# Editing a nanobody against the archaeal protein EU549_02265

Our target was EU549_02265, an archaeal protein of the UPF0147 family; the sequence used may be just one domain of it. The site was a largely helical surface, where an exposed tryptophan and several leucines sat among polar and charged side chains.

Here is the target: MPTEEGQDDNEGNKEYLDSDDDEEYDDDEYDDDEYDDEIDPEETIQQIIQLLAQVCNNSSVPRNIRRAADDAIRILESEKGTPAHKASNAISILDEISQDPNCPLYARTKIWNTVSLLETIQD

And here is the starting binder, a 124-residue nanobody: QVQLQESGGGLVQAGGSLRLSCAASEHIDENGVMGWFRQAPGKEREFVAAILLGSGTKYYADSVKGRFTISRDNAKRTQYLQMSSLKPEDTAVYYCAAFDYRIRSGDGDEEDYWGQGTQVTVSS

Folding the sequences together gives this model.
């Protein structure tokens, strides 16, 4: 196997303040550490927005597909509707464009992955 | 690291059927996607079919709708492409692929895995 990629200690670690400046956590809040995952639909929505932005910002992706990704982002960022309603509306847009024959492989797979994540969102 | 192993390719007459299999060496996240792509000589690799691992939602290229079916056996970590009513234009190397959303650092938050490909040849 090749050696590890690049030195992981390059520069990027400017300084870590370590989040131990306050010891305010209660591990008796047992549900937050050992529950079944999917703590917060809004956190999942933020991850999805980041993935869709990669499609919107890639000028190699056809304009209609970039616009659909942007429309889905606008729905997900809206303050109207529950997370599940927003997810359902976004899925409708993304499902249709993921089947466009002009959708390049890179965008298609990212859109499928976002649909998969959106399908986990429930109220 | 996930490794994908295809099997089931071969030579078949037009109108015939063939089933491709793809086994994954490790679990792929339930938010992941598995699929099949193909590349004919002199052409670009093209999408054939995909299945979302969490919901089971399936997608097909227009050229194969109604003739090909993707499915998955969760217990075996294996996906299948059932090909029916095969035509000479289906001749290609078929690749299994998996797409996983991992936020792990390094260089990528997303991992694409590809098999080595299996040849399908449809004679007229």
């Amino acid at each position: 196997m090749p050696t590890e990629e690049g030195q992981d200690d390059n520069e990027g670690n400017k300084e870590y303040l370590d989040s131990d400046d306050d010891e305010e956590y209660d591990d008796d809040e047992y549900d937050d550490d050992e529950y079944d995952d999917e703590i917060d639909p809004e956190e999942t929505i933020q991850q999805i927005i980041q993935l869709l932005a990669q499609v919107c910002n890639n000028s190699s992706v056809p304009r209609n597909i970039r616009r659909a990704a942007d429309d889905a982002i606008r729905i997900l960022e809206s303050e109207k509707g529950t997370p599940a309603h927003k997810a359902s509306n976004a899925i409708s847009i993304l499902d249709e464009i993921s089947q466009d024959p002009n959708c390049p492989l890179y965008a298609r797979t990212k859109i499928w992955n976002t649909v998969s994540l959106l399908e986990t969102i429930q109220d | 690291q996930v490794q994908l192993q295809e099997s089931g390719g071969g030579l078949v007459q037009a109108g015939g059927s063939l089933r491709l299999s793809c086994a994954a060496s490790e679990h792929i996240d339930e938010n992941g996607v598995m699929g099949w792509f193909r590349q004919a000589p002199g052409k670009e690799r093209e999408f054939v079919a995909a299945i979302l691992l969490g919901s089971g939602t399936k997608y097909y290229a227009d050229s194969v709708k109604g003739r090909f079916t993707i499915s998955r056996d969760n217990a075996k970590r294996t996906q299948y492409l059932q090909m029916s009513s095969l035509k000479p234009e289906d001749t290609a190397v078929y690749y299994c692929a998996a797409f996983d959303y991992r936020i792990r650092s390094g260089d990528g938050d997303e991992e694409d895995y590809w098999g080595q490909g299996t040849q399908v040849t449809v004679s007229s």

Numbering runs sequentially along each chain, with no antibody scheme. Every structure and binding change you'll see was computed, and none was measured at the bench.

At the outset, the binder's V33, F37, F47, A50, L52 and Y59 surrounded the target's W112. A script chose the edits, always in the binder, and each mutant was built on and compared with the best design so far, which I'll call the reference.

## 1. G54R

The G54R mutant's predicted affinity for the target increased. Glycine 54, in CDR2, had made no lasting contact, whereas arginine lay against the target's T120. The binder's L52 lost touch with the target's W112, but the long new side chain presumably repaid that by extending the interface. This mutant became the reference.

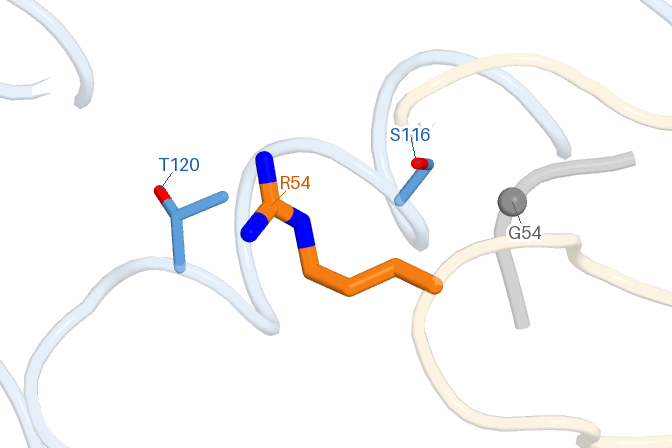
G54R near the target's S116 and T120, with the old side chain in gray, the new one in orange and target residues in blue. Dashes in these pictures mark polar contacts in a single prediction; the description keeps to bonds found in a majority of the models.

## 2. E30K

Here's my read of the prediction for E30K: probably no real difference in affinity. The CDR1 glutamate had only grazed the target's S116, and lysine found no regular partner. The binder moved, restoring the contact between its L52 and the target's W112. Reversing a charge so loosely involved seemed to matter little, and the reference stood.

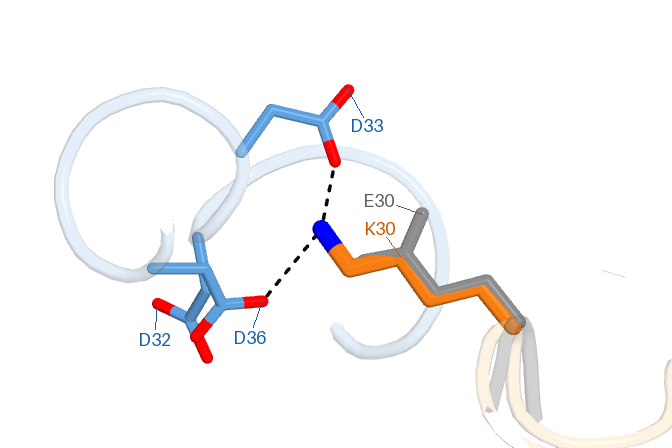
E30K with the target's D32, D33 and D36, the old binder overlaid on the new pose.

## 3. G32I/K58Q/E110D

The predicted effect of G32I/K58Q/E110D was that binding got much weaker. Position 32, in CDR1, engaged the target with neither side chain, and in CDR2 K58Q gave up a faint contact with the target's Q99. In CDR3, E110 had brushed the target's T109 and K110, and the shorter aspartate formed a salt bridge with that lysine.

But the binder shifted, and its framework W114 came off the target's L105. With the edits made together, we couldn't blame any one, and none was kept.

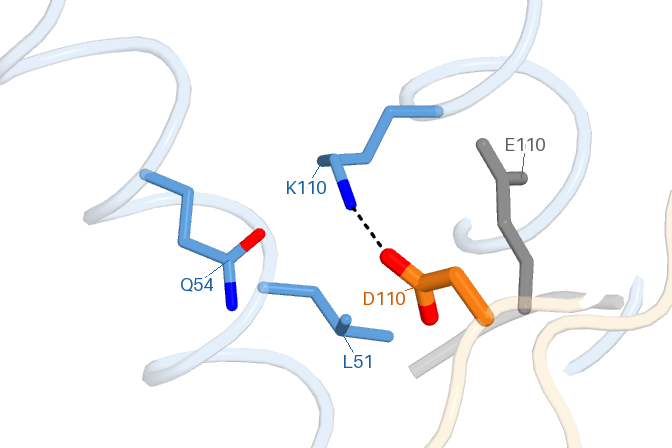
E110D with the target's L51, Q54 and K110, the old binder superimposed on the new pose.

## 4. G108V

G108V in the binder was predicted to weaken binding to the target. This CDR3 glycine had lightly touched the target's L51; valine touched its Q47 just as lightly. The pose changed, bringing the binder's Y101 against the target's L117. Glycine allows backbone angles that branched valine resists, so the loop may have lost a useful shape. We kept the reference.

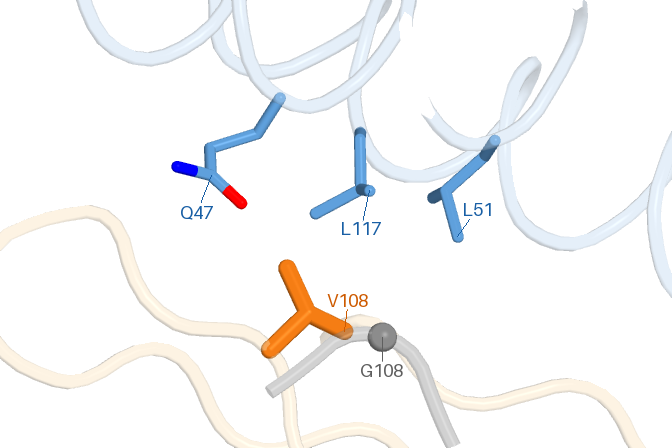
G108V beside the target's Q47, L51 and L117.

## 5. I28T

The I28T mutant's computed affinity for the target decreased. Neither isoleucine nor threonine at this CDR1 position had a persistent partner on the target, so the contacts didn't explain the loss. Perhaps the hydrophobic isoleucine supported the loop from within. It stayed.

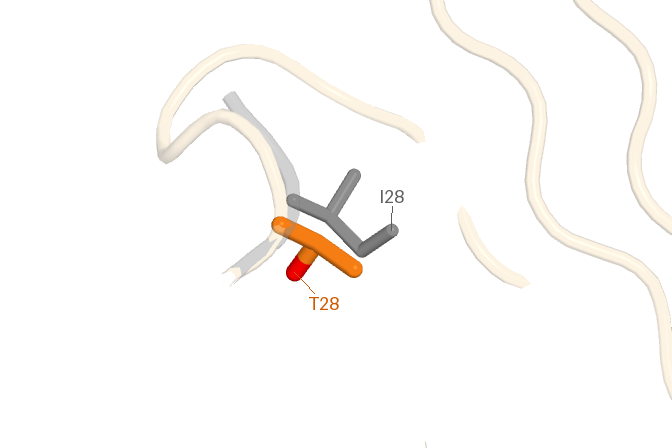
I28T, with the old binder overlaid on the new pose and no target residue near enough to draw.

## 6. Y101V

My read of the prediction for Y101V: probably a loss in affinity. Tyrosine 101, in CDR3, had rested against the target's N113. Valine did too, but the binder settled differently. A small branched side chain offers less surface than an aromatic ring, which may have been the cost. The reference was unchanged.

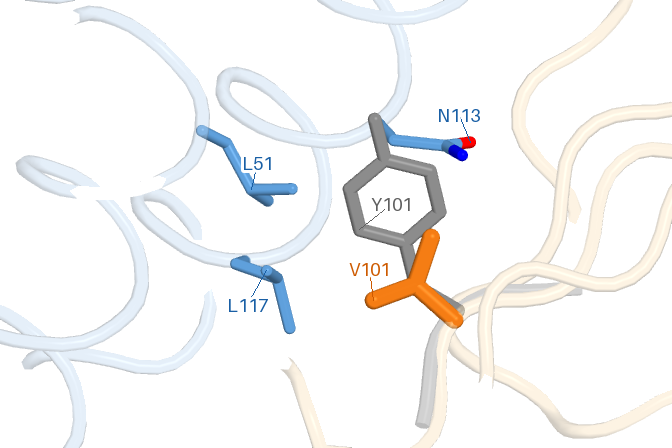
Y101V with the target's L51, N113 and L117, the old binder placed on the new pose.

## 7. S105G

The expected effect of S105G was that binding got neither stronger nor weaker. This CDR3 position had no consistent contact with the target before or after, so the serine's hydroxyl was apparently dispensable. With nothing gained, the edit wasn't carried forward.

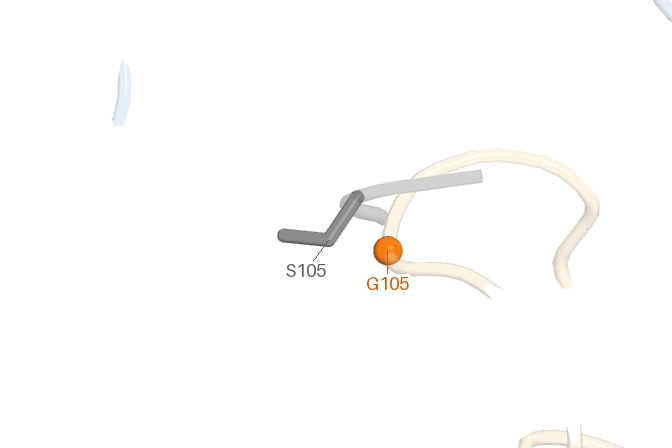
S105G, with the old binder superimposed on the new pose and no target residue within drawing range.

## 8. D29T/N31I/D100E

Together, D29T/N31I/D100E were predicted to strengthen binding to the target. In CDR1, N31 had made a backbone hydrogen bond to the target's S116; isoleucine instead nestled against the target's S116, L117 and T120. Positions 29 and 100, previously unengaged, now skimmed the target's Y35 and N113, respectively.

Notice what happened in CDR3 as the binder resettled. Its Y101 gained a hydrogen bond to the target's Q47 and a contact with L117, while its I103 met the target's T44. A hydrophobic residue beside a target leucine made chemical sense, but N31I was never tested alone, so the credit belonged to the set. This became the reference.

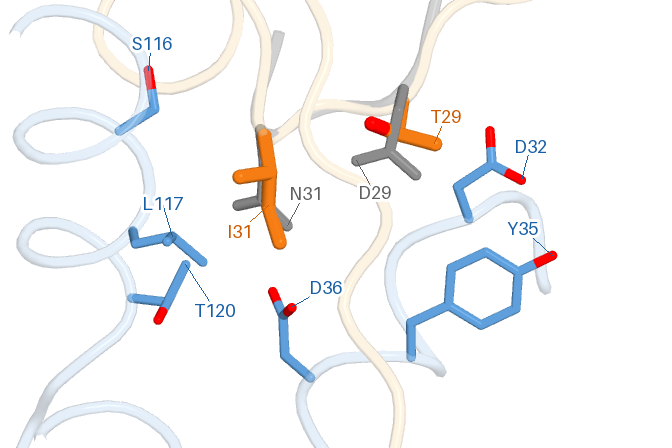
N31I and D29T with the target's D32, Y35, D36, S116, L117 and T120.

## 9. Y101V

On this background, the Y101V mutant's modelled affinity decreased. The tyrosine had been hydrogen-bonding to the target's Q47 and lying against its L51, N113 and L117. Valine, shorter and without a hydroxyl, kept only N113 and L117.

The binder moved, and although its E110 gained a hydrogen bond to the target's N113, its F99 left the target's W112. Backbone hydrogen bonds from the binder's R104 and G106 to the target's Q47 and E43 also disappeared. I inferred that tyrosine helped seat the whole loop, and we kept it.

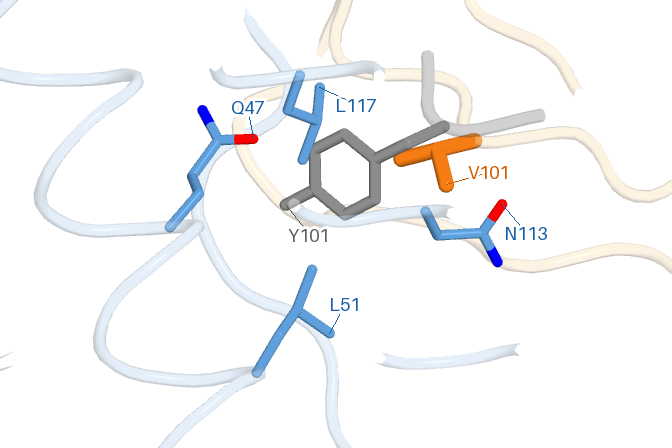
Y101V among the target's Q47, L51, N113 and L117.

## 10. D107T

For D107T, the prediction suggested no real difference in affinity. The CDR3 aspartate had grazed the target's Q47, and after some movement of the binder, threonine grazed both Q47 and Q50. Either polar side chain seemed acceptable at this fringe, and the reference stood.

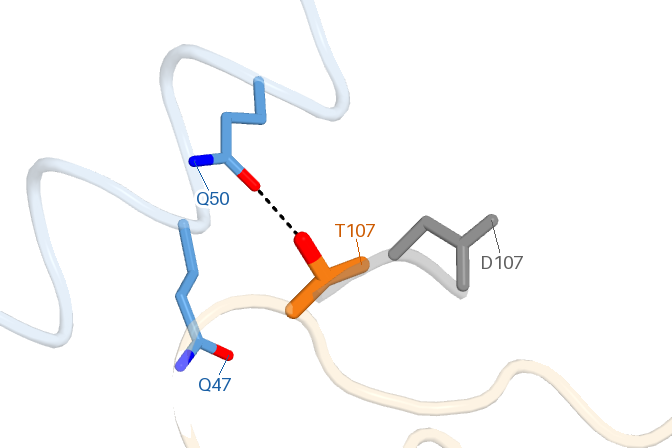
D107T next to the target's Q47 and Q50.

## 11. G108V

The computed effect of G108V on this reference was that binding got much weaker. Glycine and valine both made only glancing contact with the target's Q47. The losses came elsewhere as the pose changed: the binder's F99 left the target's W112, Y101 lost its hydrogen bond to the target's Q47, and I103 left the target's T44. That pattern fitted a disturbed CDR3 backbone. Glycine stayed.

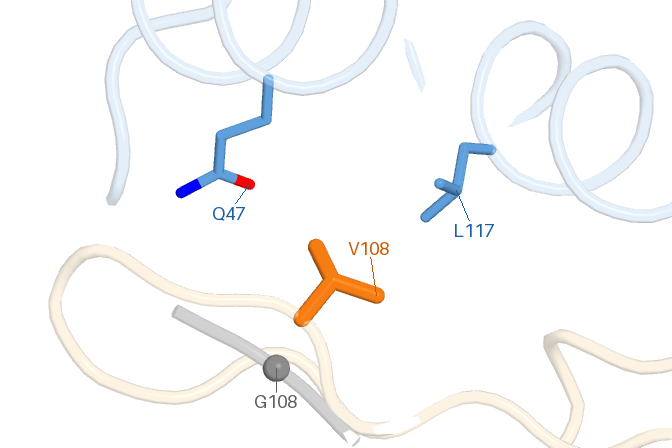
G108V with the target's Q47 and L117, the old binder overlaid on the new pose.

## 12. Y101H

Y101H in the binder was predicted to weaken binding greatly. Histidine preserved the hydrogen bond to the target's Q47 and the contact with L117, but lost L51 and N113. As the binder shifted, its I31 came away from the target's S116 and L117, and its F99 from the target's W112. So the hydrogen bond alone wasn't enough; as with valine, tyrosine's larger ring was probably missed. We kept the reference.

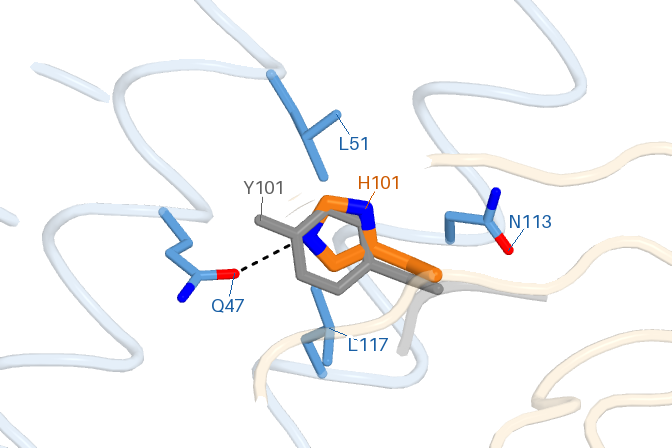
Y101H with the target's Q47, L51, N113 and L117, the old binder superimposed on the new pose.

## 13. V33A

The V33A mutant's predicted affinity for the target increased. Both valine and alanine at this CDR1 position touched the target's W112. With alanine, the binder repositioned: its G32 made a backbone hydrogen bond to the target's S116, and its framework F37 and F47 gained contacts with the target's R108 and Q99, respectively. Trimming the side chain plausibly let the surfaces fit more closely around the tryptophan. This became the reference.

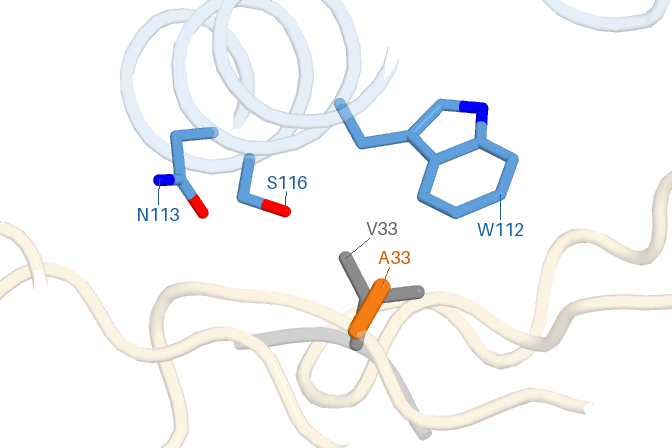
V33A beside the target's W112, N113 and S116.

## 14. G108V

Here's my read of the prediction for G108V with A33 in place: probably a large loss in affinity. Where glycine had brushed the target's Q47, valine now sat firmly against Q47 and L51. But the binder was displaced, and its A33, F37 and F47 lost the target's W112, R108 and Q99, respectively. A better local contact apparently couldn't pay for an altered loop, and the edit was dropped.

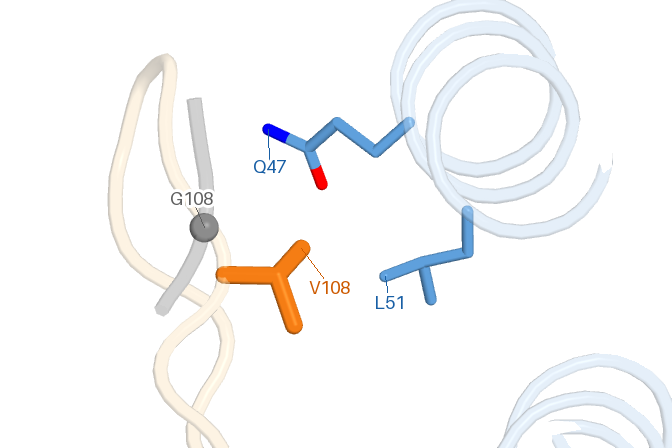
G108V with the target's Q47 and L51.

## 15. F99L

The expected effect of F99L was that binding got much weaker. This CDR3 phenylalanine had spanned the target's L105, T109 and W112; leucine no longer reached L105. In the new pose, the binder's T57 and K65 hydrogen-bonded to the target's E119 and Q99, but its I31, F47 and R54 lost the target's S116, Q99 and E119, respectively. The broad, flat ring seemed to matter beyond simply being hydrophobic, and we kept it.

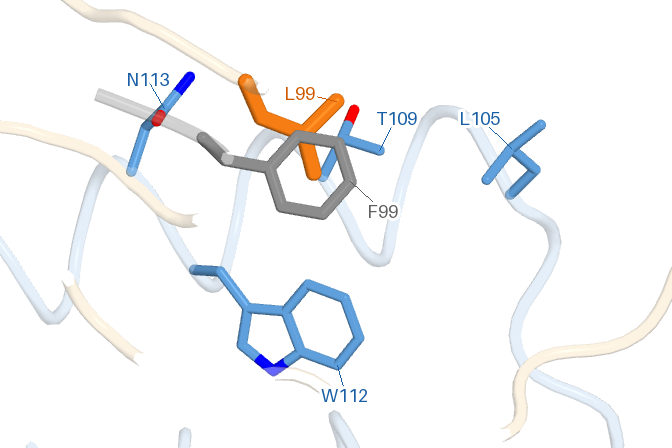
F99L among the target's L105, T109, W112 and N113.

## What the predictions favored

The best design was mutant 13, carrying D29T/N31I/V33A/G54R/D100E. It was predicted to bind far better than the starting nanobody, with a confidently modelled interface.

Here is its sequence: QVQLQESGGGLVQAGGSLRLSCAASEHITEIGAMGWFRQAPGKEREFVAAILLRSGTKYYADSVKGRFTISRDNAKRTQYLQMSSLKPEDTAVYYCAAFEYRIRSGDGDEEDYWGQGTQVTVSS

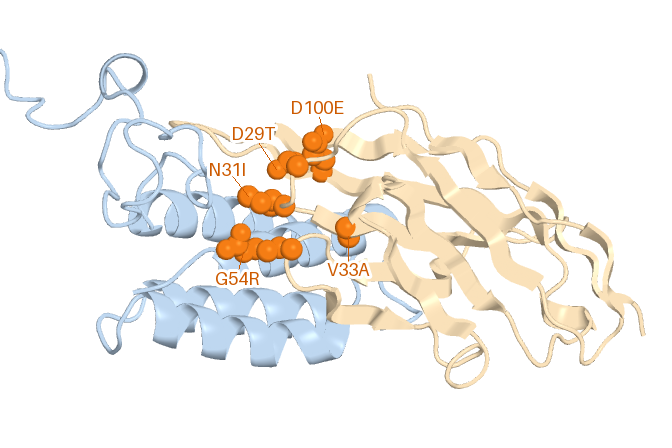
The final complex, with the target in pale blue, the binder in pale orange and the side chains changed from the start as orange spheres.

So what did this target want? The predictions favored a close hydrophobic fit around its W112, supplied by the binder's A33, F37, F47, A50, L52, Y59 and F99. Small alanine beat valine at 33, while aromatic phenylalanine beat leucine at 99.

Around the target's L117, they favored tyrosine at binder position 101, which also reached the target's L51 and Q47. Isoleucine at 31 covered that leucine too, though it was tested only in combination. Long arginine beat glycine at 54, ending up against the target's E119 and T120. Polar links from the binder's S55, Y59 and E110 to the target's E119, D95 and K110 were present, but never tested singly.

The binder's positions 30, 105 and 107 tolerated the edits tried. The predictions argued against shrinking its rings at 99 and 101, putting threonine at 28, or replacing glycine 108 with valine, even when that added contact with the target.